Interviewer: The target is a HEAT repeat domain-containing protein from Nostocaceae.

Its sequence: MNARVQQLIQISTYRSLTSQEEKVILDYLKSIPEVAVYEIIKSMVEQKSLVTIVIAKKVLHKKDYVTKMFSYGVLESNAQSIKLWLDFAIPKLGFKSVVKLIEDLNNDSNRLIEKAVYWLPLFISENENRSWNLLEKLREKVKCSPI

The starting minibinder, 68 residues long: SLLRRAYRILFKIYAIAEAAIKKELNEEVAKAKDDEESKEIYEKYDDILDDLAYALFAARDIAPELLS

Computed backbone of the complex, before any changes:
Amino acid sequence: MNARVQQLIQISTYRSLTSQEEKVILDYLKSIPEVAVYEIIKSMVEQKSLVTIVIAKKVLHKKDYVTKMFSYGVLESNAQSIKLWLDFAIPKLGFKSVVKLIEDLNNDSNRLIEKAVYWLPLFISENENRSWNLLEKLREKVKCSPI
Amino acid sequence: SLLRRAYRILFKIYAIAEAAIKKELNEEVAKAKDDEESKEIYEKYDDILDDLAYALFAARDIAPELLS
Repeated sequence: MNARVQQLIQISTYRSLTSQEEKVILDYLKSIPEVAVYEIIKSMVEQKSLVTIVIAKKVLHKKDYVTKMFSYGVLESNAQSIKLWLDFAIPKLGFKSVVKLIEDLNNDSNRLIEKAVYWLPLFISENENRSWNLLEKLREKVKCSPI
Repeated sequence: SLLRRAYRILFKIYAIAEAAIKKELNEEVAKAKDDEESKEIYEKYDDILDDLAYALFAARDIAPELLS
């Protein structure tokens, strides 16, 4: 891996990157096989790089890698970050597929459905009734969190 | 529907609050003396943004009851 790219990834664990700095990483990642891109993005998730999801959106395209990255990243996320992983995955996989992934990943420990149902309306067009019905079915699987 | 419109209003309020918090984050990061202080500021504001997300969730839970 290019030494400048390694340095920028390390810097991104401490601060956001400029557009020029991001471009250096993007140009490199677009020049290598997507399997290698996936491993680098996964390492960036593990290092808690601040630019991980922004970079992933631009360089991961094959549905298998998008699925794996969403599944890994969303389970490492707080409530705010779940929105970002949904924004990464839904345009690439479709709303129905991501709802299915959320159902499959959900368990008593991570309580993923409870958090995701609050964000999912953001990704549904007002007249897209199939997606609204999928959301309602997903909500029926969990009690709304009391506050 | 009225409920769907209420959700959009809540997302807009969330987005305004998020933008204000991120503006404050950027101002604080600009004053950071080194990388370690910058990281601490990002971690602090990540927690604040997470709290904002939970506040939105609370408002979303209340909205159906108020509208029914």

Where does the binder sit?

Designer: Its helices 1 and 2 lie across a mostly helical surface. The site runs from target Y14, R15 and S16, past N78, A79 and Q80, to Y118, W119 and on to E126 and W132. All structures and outcomes here are computed, and none is supported by experiment.

Interviewer: Binder S38, on helix 2, hydrogen-bonds to the backbone of target Y14. What does S38→I do?

Designer: The mutant ranks about level with the start, which remains the reference, meaning the best design so far. Isoleucine rests against target R15, and binder E18 loses its salt bridge to target K83. The serine's hydrogen bond appears dispensable.

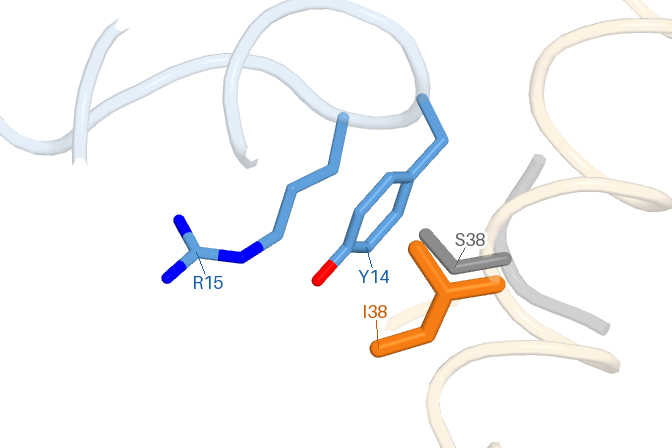
S38→I beside target Y14 and R15, with the old side chain gray, the new one orange and target residues blue. Throughout, dashed lines are the polar contacts of just the one model drawn; some don't hold up in repeat predictions, and the text doesn't count them.

Interviewer: Binder F11, on helix 1, touches target W119, P121 and L122. How does F11→M fare?

Designer: It ranks lower, so phenylalanine stays. Methionine reaches target W119 and L122 but misses P121. A flat, rigid ring probably covers this nonpolar patch better than a flexible chain.

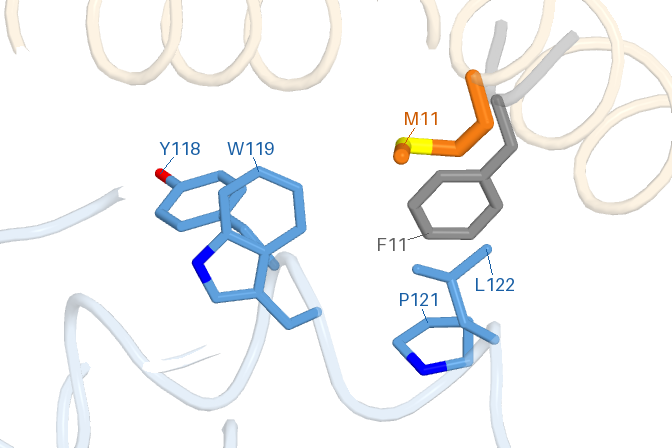
F11→M with target Y118, W119, P121 and L122.

Interviewer: What about R4→Y, D35→W and D50→Y together? Binder R4 hydrogen-bonds to target N129 and the E126 backbone, and touches W132. Binder D35 meets target Y14, while binder D50 lies against target N78 and bonds to the backbone of A79 and Q80.

Designer: That combination is expected to reduce affinity greatly, and it is dropped. The binder cannot be placed reliably, so its new contacts are unknown. Bulky rings may disrupt the hydrogen bonds, but no single mutation can be blamed.

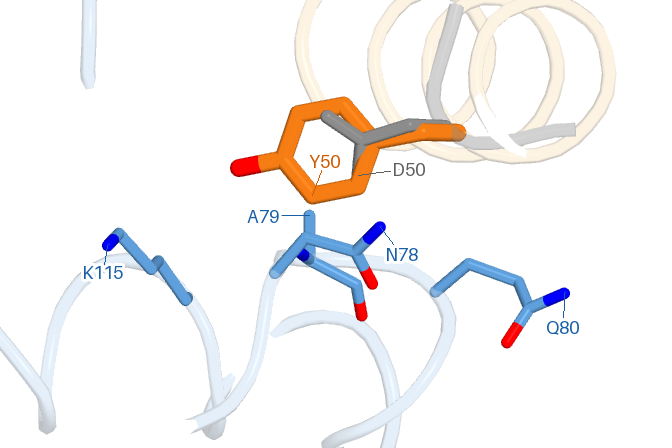
D50→Y laid onto the reference pose, with target N78, A79, Q80 and K115.

Interviewer: Take R4→S, R8→G and F57→L. Binder R4 has the contacts just described, and binder R8 forms a salt bridge with target E126. Binder F57, on helix 2, touches target A79, Y118 and W119.

Designer: This mutant ranks far lower and is discarded, with no dependable binding geometry. Each side chain shrinks, and glycine tends to destabilize helices, so lost contact and a less stable helix 1 could both contribute.

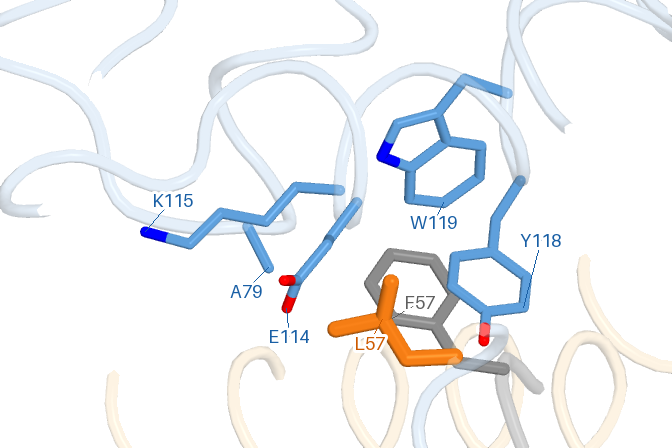
F57→L laid onto the reference pose, with target A79, K115, Y118 and W119.

Interviewer: Binder L56, on helix 2, leans on target W119. What happens with L56→F?

Designer: It is expected to enhance affinity, and the mutant becomes the reference. Phenylalanine still meets target W119, plausibly giving the tryptophan a broader surface to lie against. Binder F57 also gains contact with target K115. The improvement comes even though binder R8 loses its salt bridge and binder F11 slips off target P121.

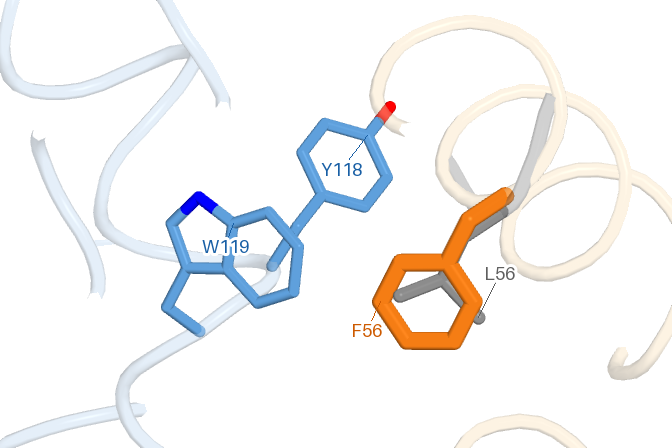
L56→F beside target Y118 and W119.

Interviewer: Binder R60, a turn further along, touches target Y118, hydrogen-bonds to its backbone and sits near target R139. And R60→M?

Designer: It ranks higher and is carried forward. Methionine keeps the contact with target Y118 without the hydrogen bond. The likely benefit is that a positive charge no longer sits beside the positive target R139. Binder Y7 now touches target W132, and the binder's R8 salt bridge and F11 contact with target P121 return, while R8 gives up a hydrogen bond to the target I124 backbone.

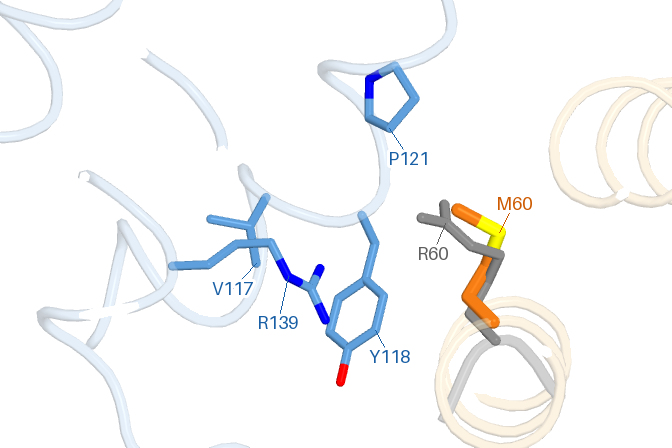
R60→M with target V117, Y118, P121 and R139.

Interviewer: Binder L25, on helix 1, has no consistent contact with the target. What comes of L25→E?

Designer: Predicted affinity is essentially unchanged, and the reference stands. Glutamate makes no lasting contact either, which probably explains why the added charge matters so little.

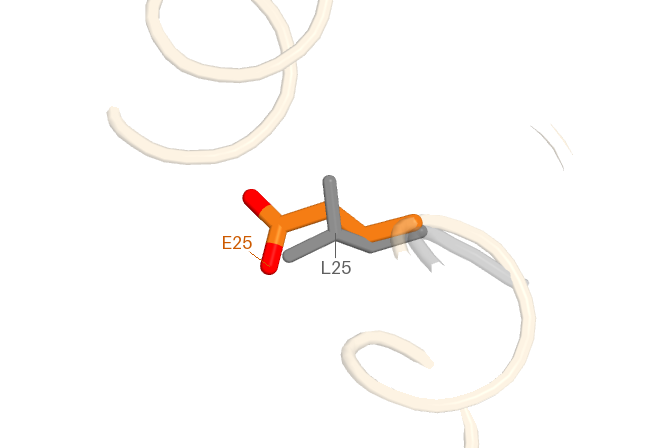
L25→E, with no target residue close enough to draw.

Interviewer: Consider Y14→M, Y42→A and F57→Y. The binder's own Y14 touches target K83 and W119. Binder Y42 lies against target R15 and L50 and hydrogen-bonds to S16. Binder F57 contacts target A79, K115, Y118 and W119.

Designer: Together they rank far lower, and none is kept. Binder M14 retains target W119, and binder Y57 keeps the ring's contacts while adding a hydrogen bond to W119. Binder A42 loses its hold on the target, and binder S38 and D50 lose bonds to the backbone of target Y14 and Q80, respectively. Removing the binder's Y42 ring is a plausible cause, though it is not isolated.

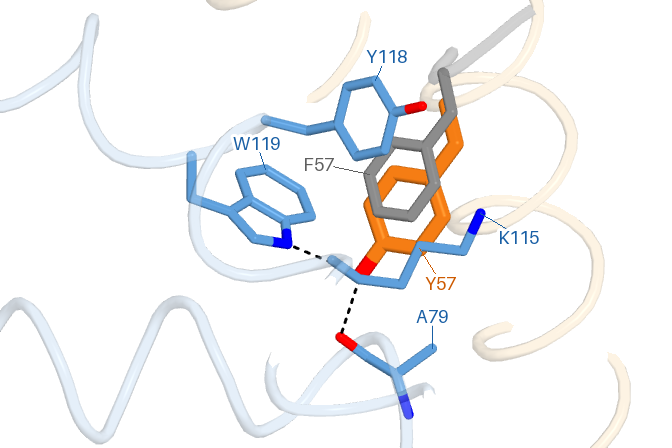
F57→Y with target A79, K115, Y118 and W119.

Interviewer: How about Y14→L, D35→L and P64→S? Binder Y14 sits against target K83 and W119, binder D35 against target Y14, and binder P64 has no regular partner on the target.

Designer: This mutant ranks higher, and all three mutations enter the reference. Binder L14 keeps target W119, binder L35 reaches both target Y14 and R15, and binder S64 stays out of contact. Binder S38 loses its hydrogen bond, and binder Y42 trades its bond to the target S16 side chain for close contact. Leucine may suit the target's aromatic rings and the nonpolar stem of R15, but the credit belongs to the set.

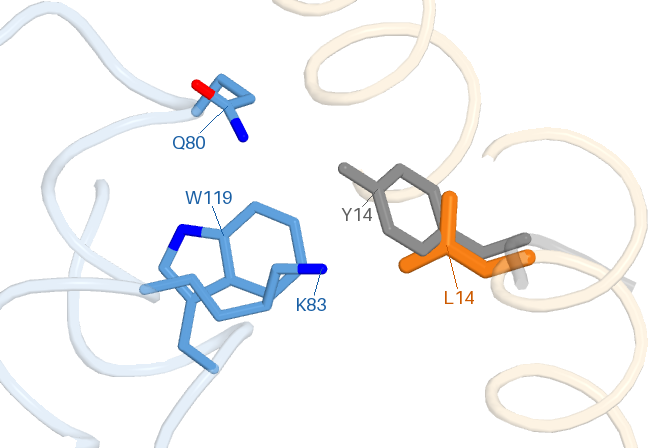
Binder Y14→L with target Q80, K83 and W119.

Interviewer: Binder F57 still sits among target A79, K115, Y118 and W119. What does F57→L do alone?

Designer: It is expected to reduce affinity, so it is not adopted. Leucine holds the other contacts but loses target A79, suggesting that it is too small to span this space. Elsewhere, binder M60 gains target P121, and binder R4 no longer rests against target E126.

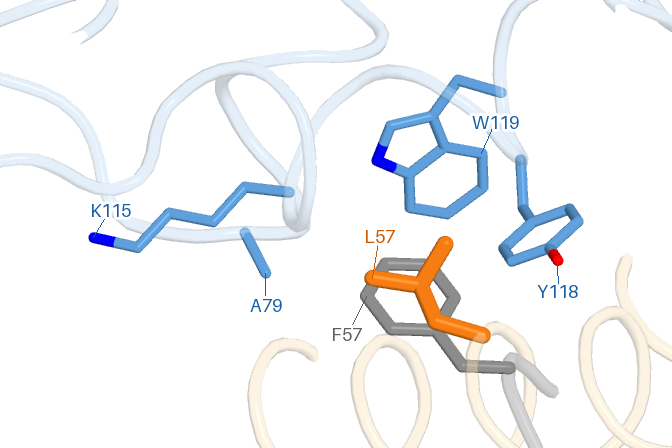
F57→L with target A79, K115, Y118 and W119.

Interviewer: Now F11→W, K39→E and D50→N. Binder F11 covers target W119, P121 and L122. Binder K39 touches target Y14, with a hydrogen bond between their backbones, and binder D50 engages target N78, A79 and Q80.

Designer: The mutant ranks far lower and is set aside. Tryptophan misses target P121, as methionine does, while binder E39 and N50 preserve the earlier contacts. So small a change in contacts does not explain so large a drop. Shape or altered charge might be involved.

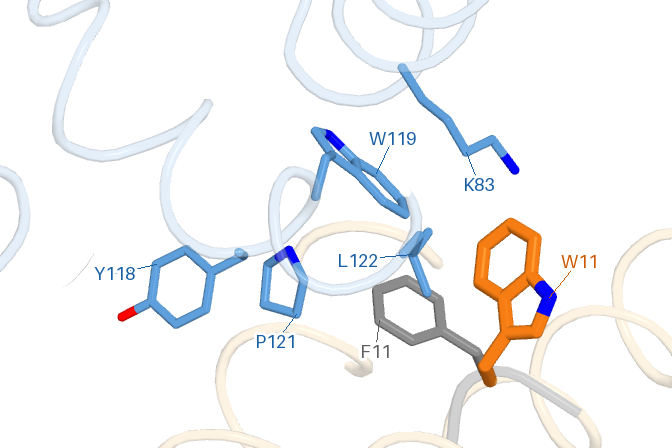
F11→W with target K83, Y118, W119, P121 and L122.

Interviewer: What of L14→R, D46→L and Y54→A? Binder L14 touches target W119, binder D46 hydrogen-bonds to target N78, and binder Y54 rests on target A79.

Designer: They are expected to reduce affinity sharply, and the reference is retained. No trustworthy placement emerges. Leucine cannot make the aspartate's hydrogen bond, alanine removes a ring, and arginine may bring positive charge near target K83. Any of these could matter.

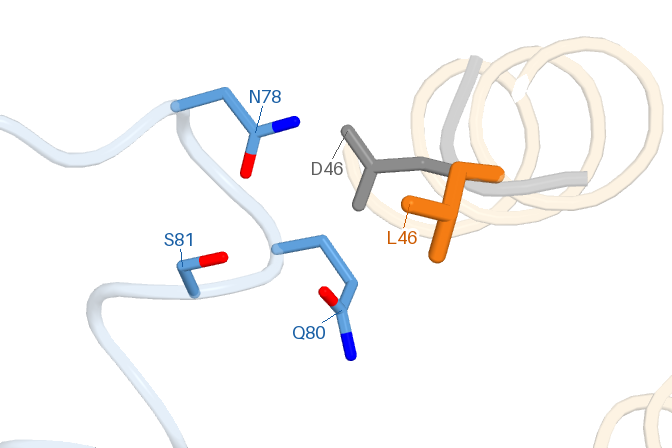
D46→L laid onto the reference pose, with target N78, Q80 and S81.

Interviewer: Binder M60 lies against target Y118. How does M60→L compare?

Designer: It ranks about the same, so methionine stays. Leucine makes the same contact, which fits the idea that an uncharged, nonpolar side chain is enough here.

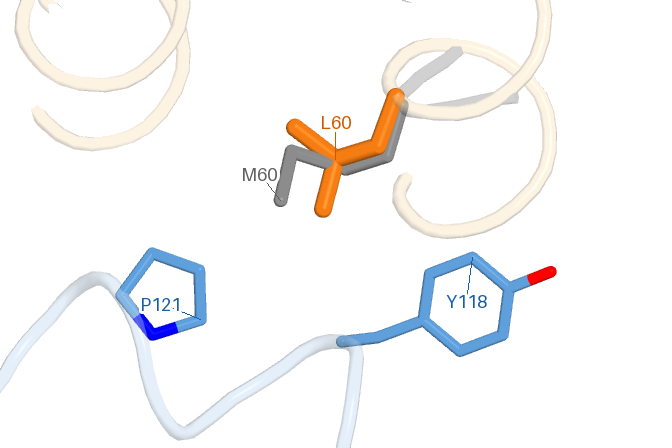
M60→L beside target Y118 and P121.

Interviewer: Binder F56 touches target W119. What follows from F56→E?

Designer: That mutant ranks far lower and is rejected. Its position on the target is too uncertain to read contacts from. Leucine and phenylalanine both give target W119 a nonpolar partner, whereas glutamate would probably have to bury a charge against the ring.

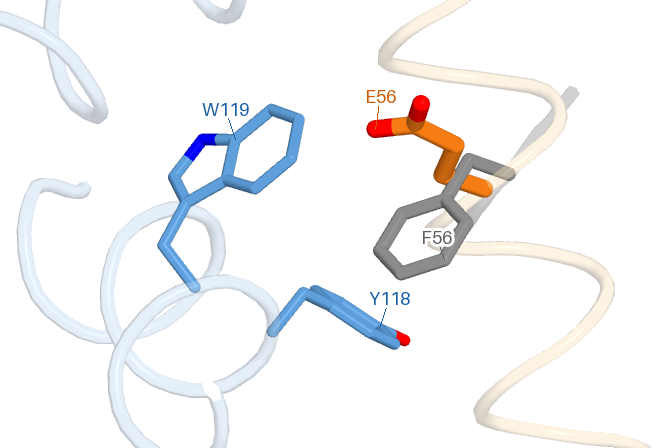
F56→E laid onto the reference pose, with target Y118 and W119.

Interviewer: Suppose helix 2 takes L35→F, D46→I and D50→E. Binder L35 contacts target Y14 and R15, binder D46 bonds to target N78, and binder D50 bonds to the backbone of target A79 and Q80.

Designer: The set is expected to reduce affinity greatly and is not kept. No bound arrangement is credible. Isoleucine removes a hydrogen-bonding group, and glutamate, despite keeping the charge, may be too long for the aspartate's geometry. Their effects cannot be separated from the phenylalanine's.

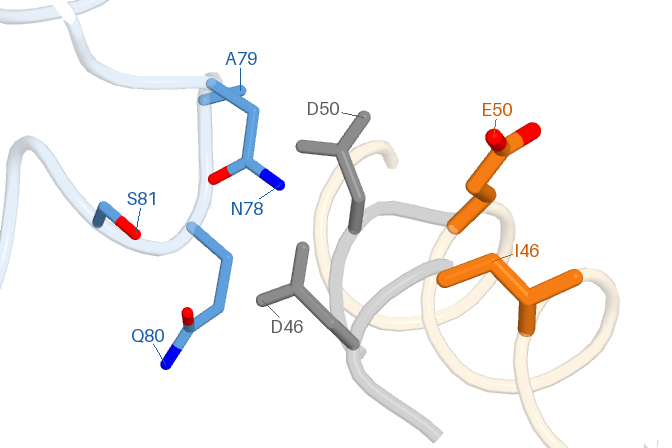
D50→E and D46→I laid onto the reference pose, with target N78, A79, Q80 and S81.

Interviewer: And F57→S, where the binder's ring meets target A79, K115, Y118 and W119?

Designer: It ranks far lower, so phenylalanine remains. Serine touches only target Y118, and a restored bond from binder S38 to the target Y14 backbone does not compensate. From phenylalanine to leucine to serine, the penalty seems to grow as nonpolar bulk is removed.

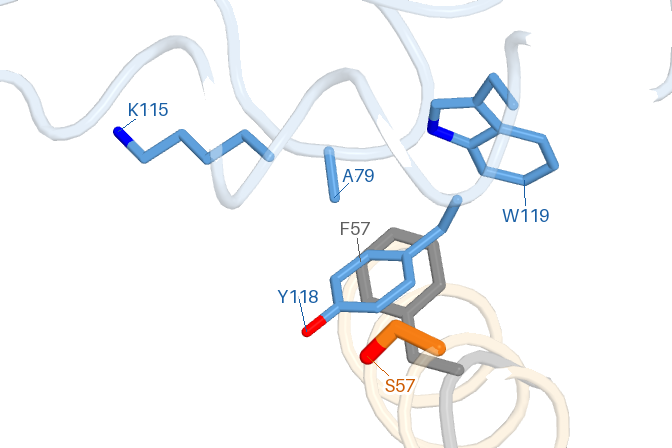
F57→S with target A79, K115, Y118 and W119.

Interviewer: Binder D50 touches target N78 and bonds to the backbone of A79 and Q80. What is predicted for D50→P?

Designer: It is expected to reduce affinity by a wide margin, and aspartate stays. Proline still touches target N78 but loses the backbone bonds, and it probably distorts helix 2. Consistent with that, binder K39 and D46 lose their hydrogen bonds, and binder F57 loses target K115. A salt bridge from binder R5 to target E126 and a bond from binder Y42 to target S16 appear, but do not make up the loss.

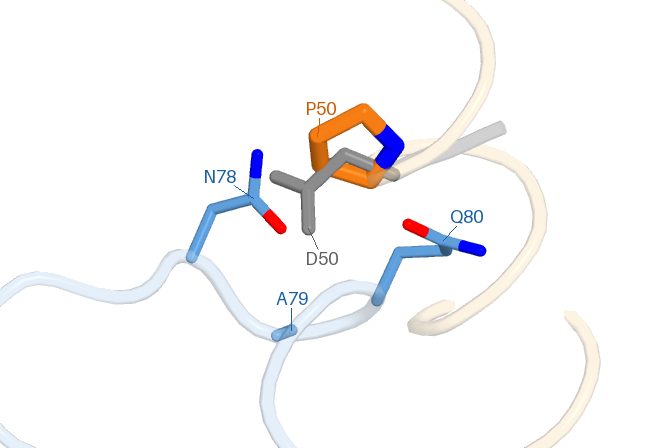
D50→P with target N78, A79 and Q80.

Interviewer: Back at binder M60, which rests on target Y118, what does M60→I do?

Designer: It is expected to leave affinity much as it is, and the reference keeps methionine. Isoleucine also meets target Y118, so the exact shape of the nonpolar side chain seems to matter little here.

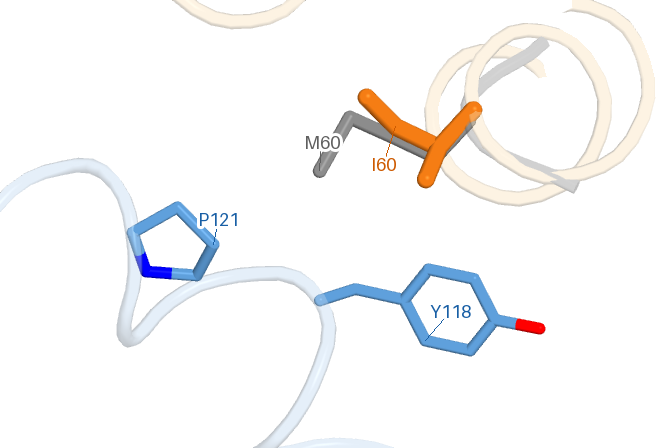
M60→I beside target Y118 and P121.

Interviewer: What about R4→L, D46→L and D50→S? Binder R4 engages target E126, N129 and W132, while the binder's D46 and D50 hydrogen-bond along target N78 to Q80.

Designer: This mutant ranks far lower, leaving the reference as it is. The binder has no convincing position on the target. Leucine side chains cannot hydrogen-bond and serine has less reach than aspartate, so polar anchoring probably suffers on both helices, though each mutation's share is unknown.

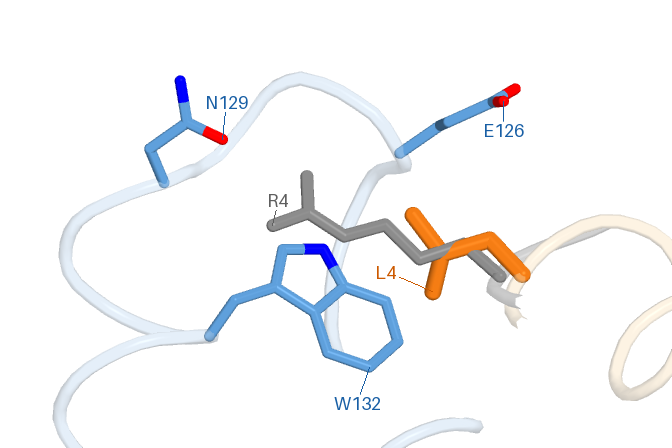
R4→L laid onto the reference pose, with target E126, N129 and W132.

Interviewer: Which design is best overall?

Designer: The one carrying Y14→L, D35→L, L56→F, R60→M and P64→S. It ranks far higher than the start, and its interface is predicted with confidence.

Its sequence: SLLRRAYRILFKILAIAEAAIKKELNEEVAKAKDLEESKEIYEKYDDILDDLAYAFFAAMDIASELLS

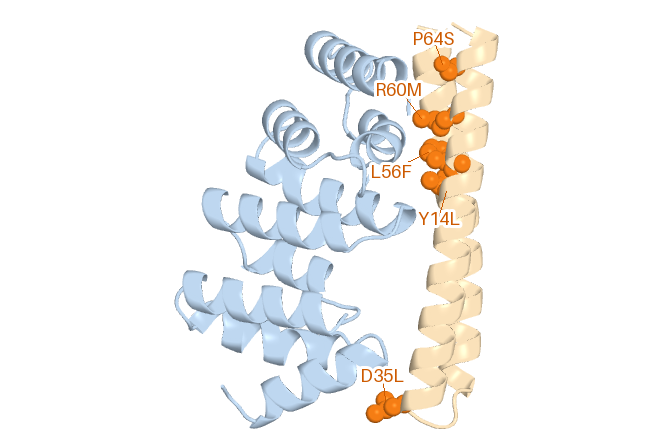
The whole final complex, with the target pale blue, the binder pale orange and the side chains that differ from the start as orange spheres.

Interviewer: So what does this target want from a binder?

Designer: The predictions favor a nonpolar core around target Y118 and W119, with phenylalanine at binder positions 11, 56 and 57. At binder position 60, near target R139, they prefer methionine to arginine, and leucine or isoleucine serves about as well as methionine. Leucines at binder positions 14 and 35 are favored as part of a set.

Around that core, they favor keeping binder D46 and D50 hydrogen-bonded along target N78 to Q80, binder R4 against target E126, N129 and W132, and binder Y42 against target R15 and S16, although most of that evidence comes from combined mutations. They disfavor a smaller side chain at binder position 57, methionine at 11, a negative charge at 56, a positive charge at 60 and proline at 50.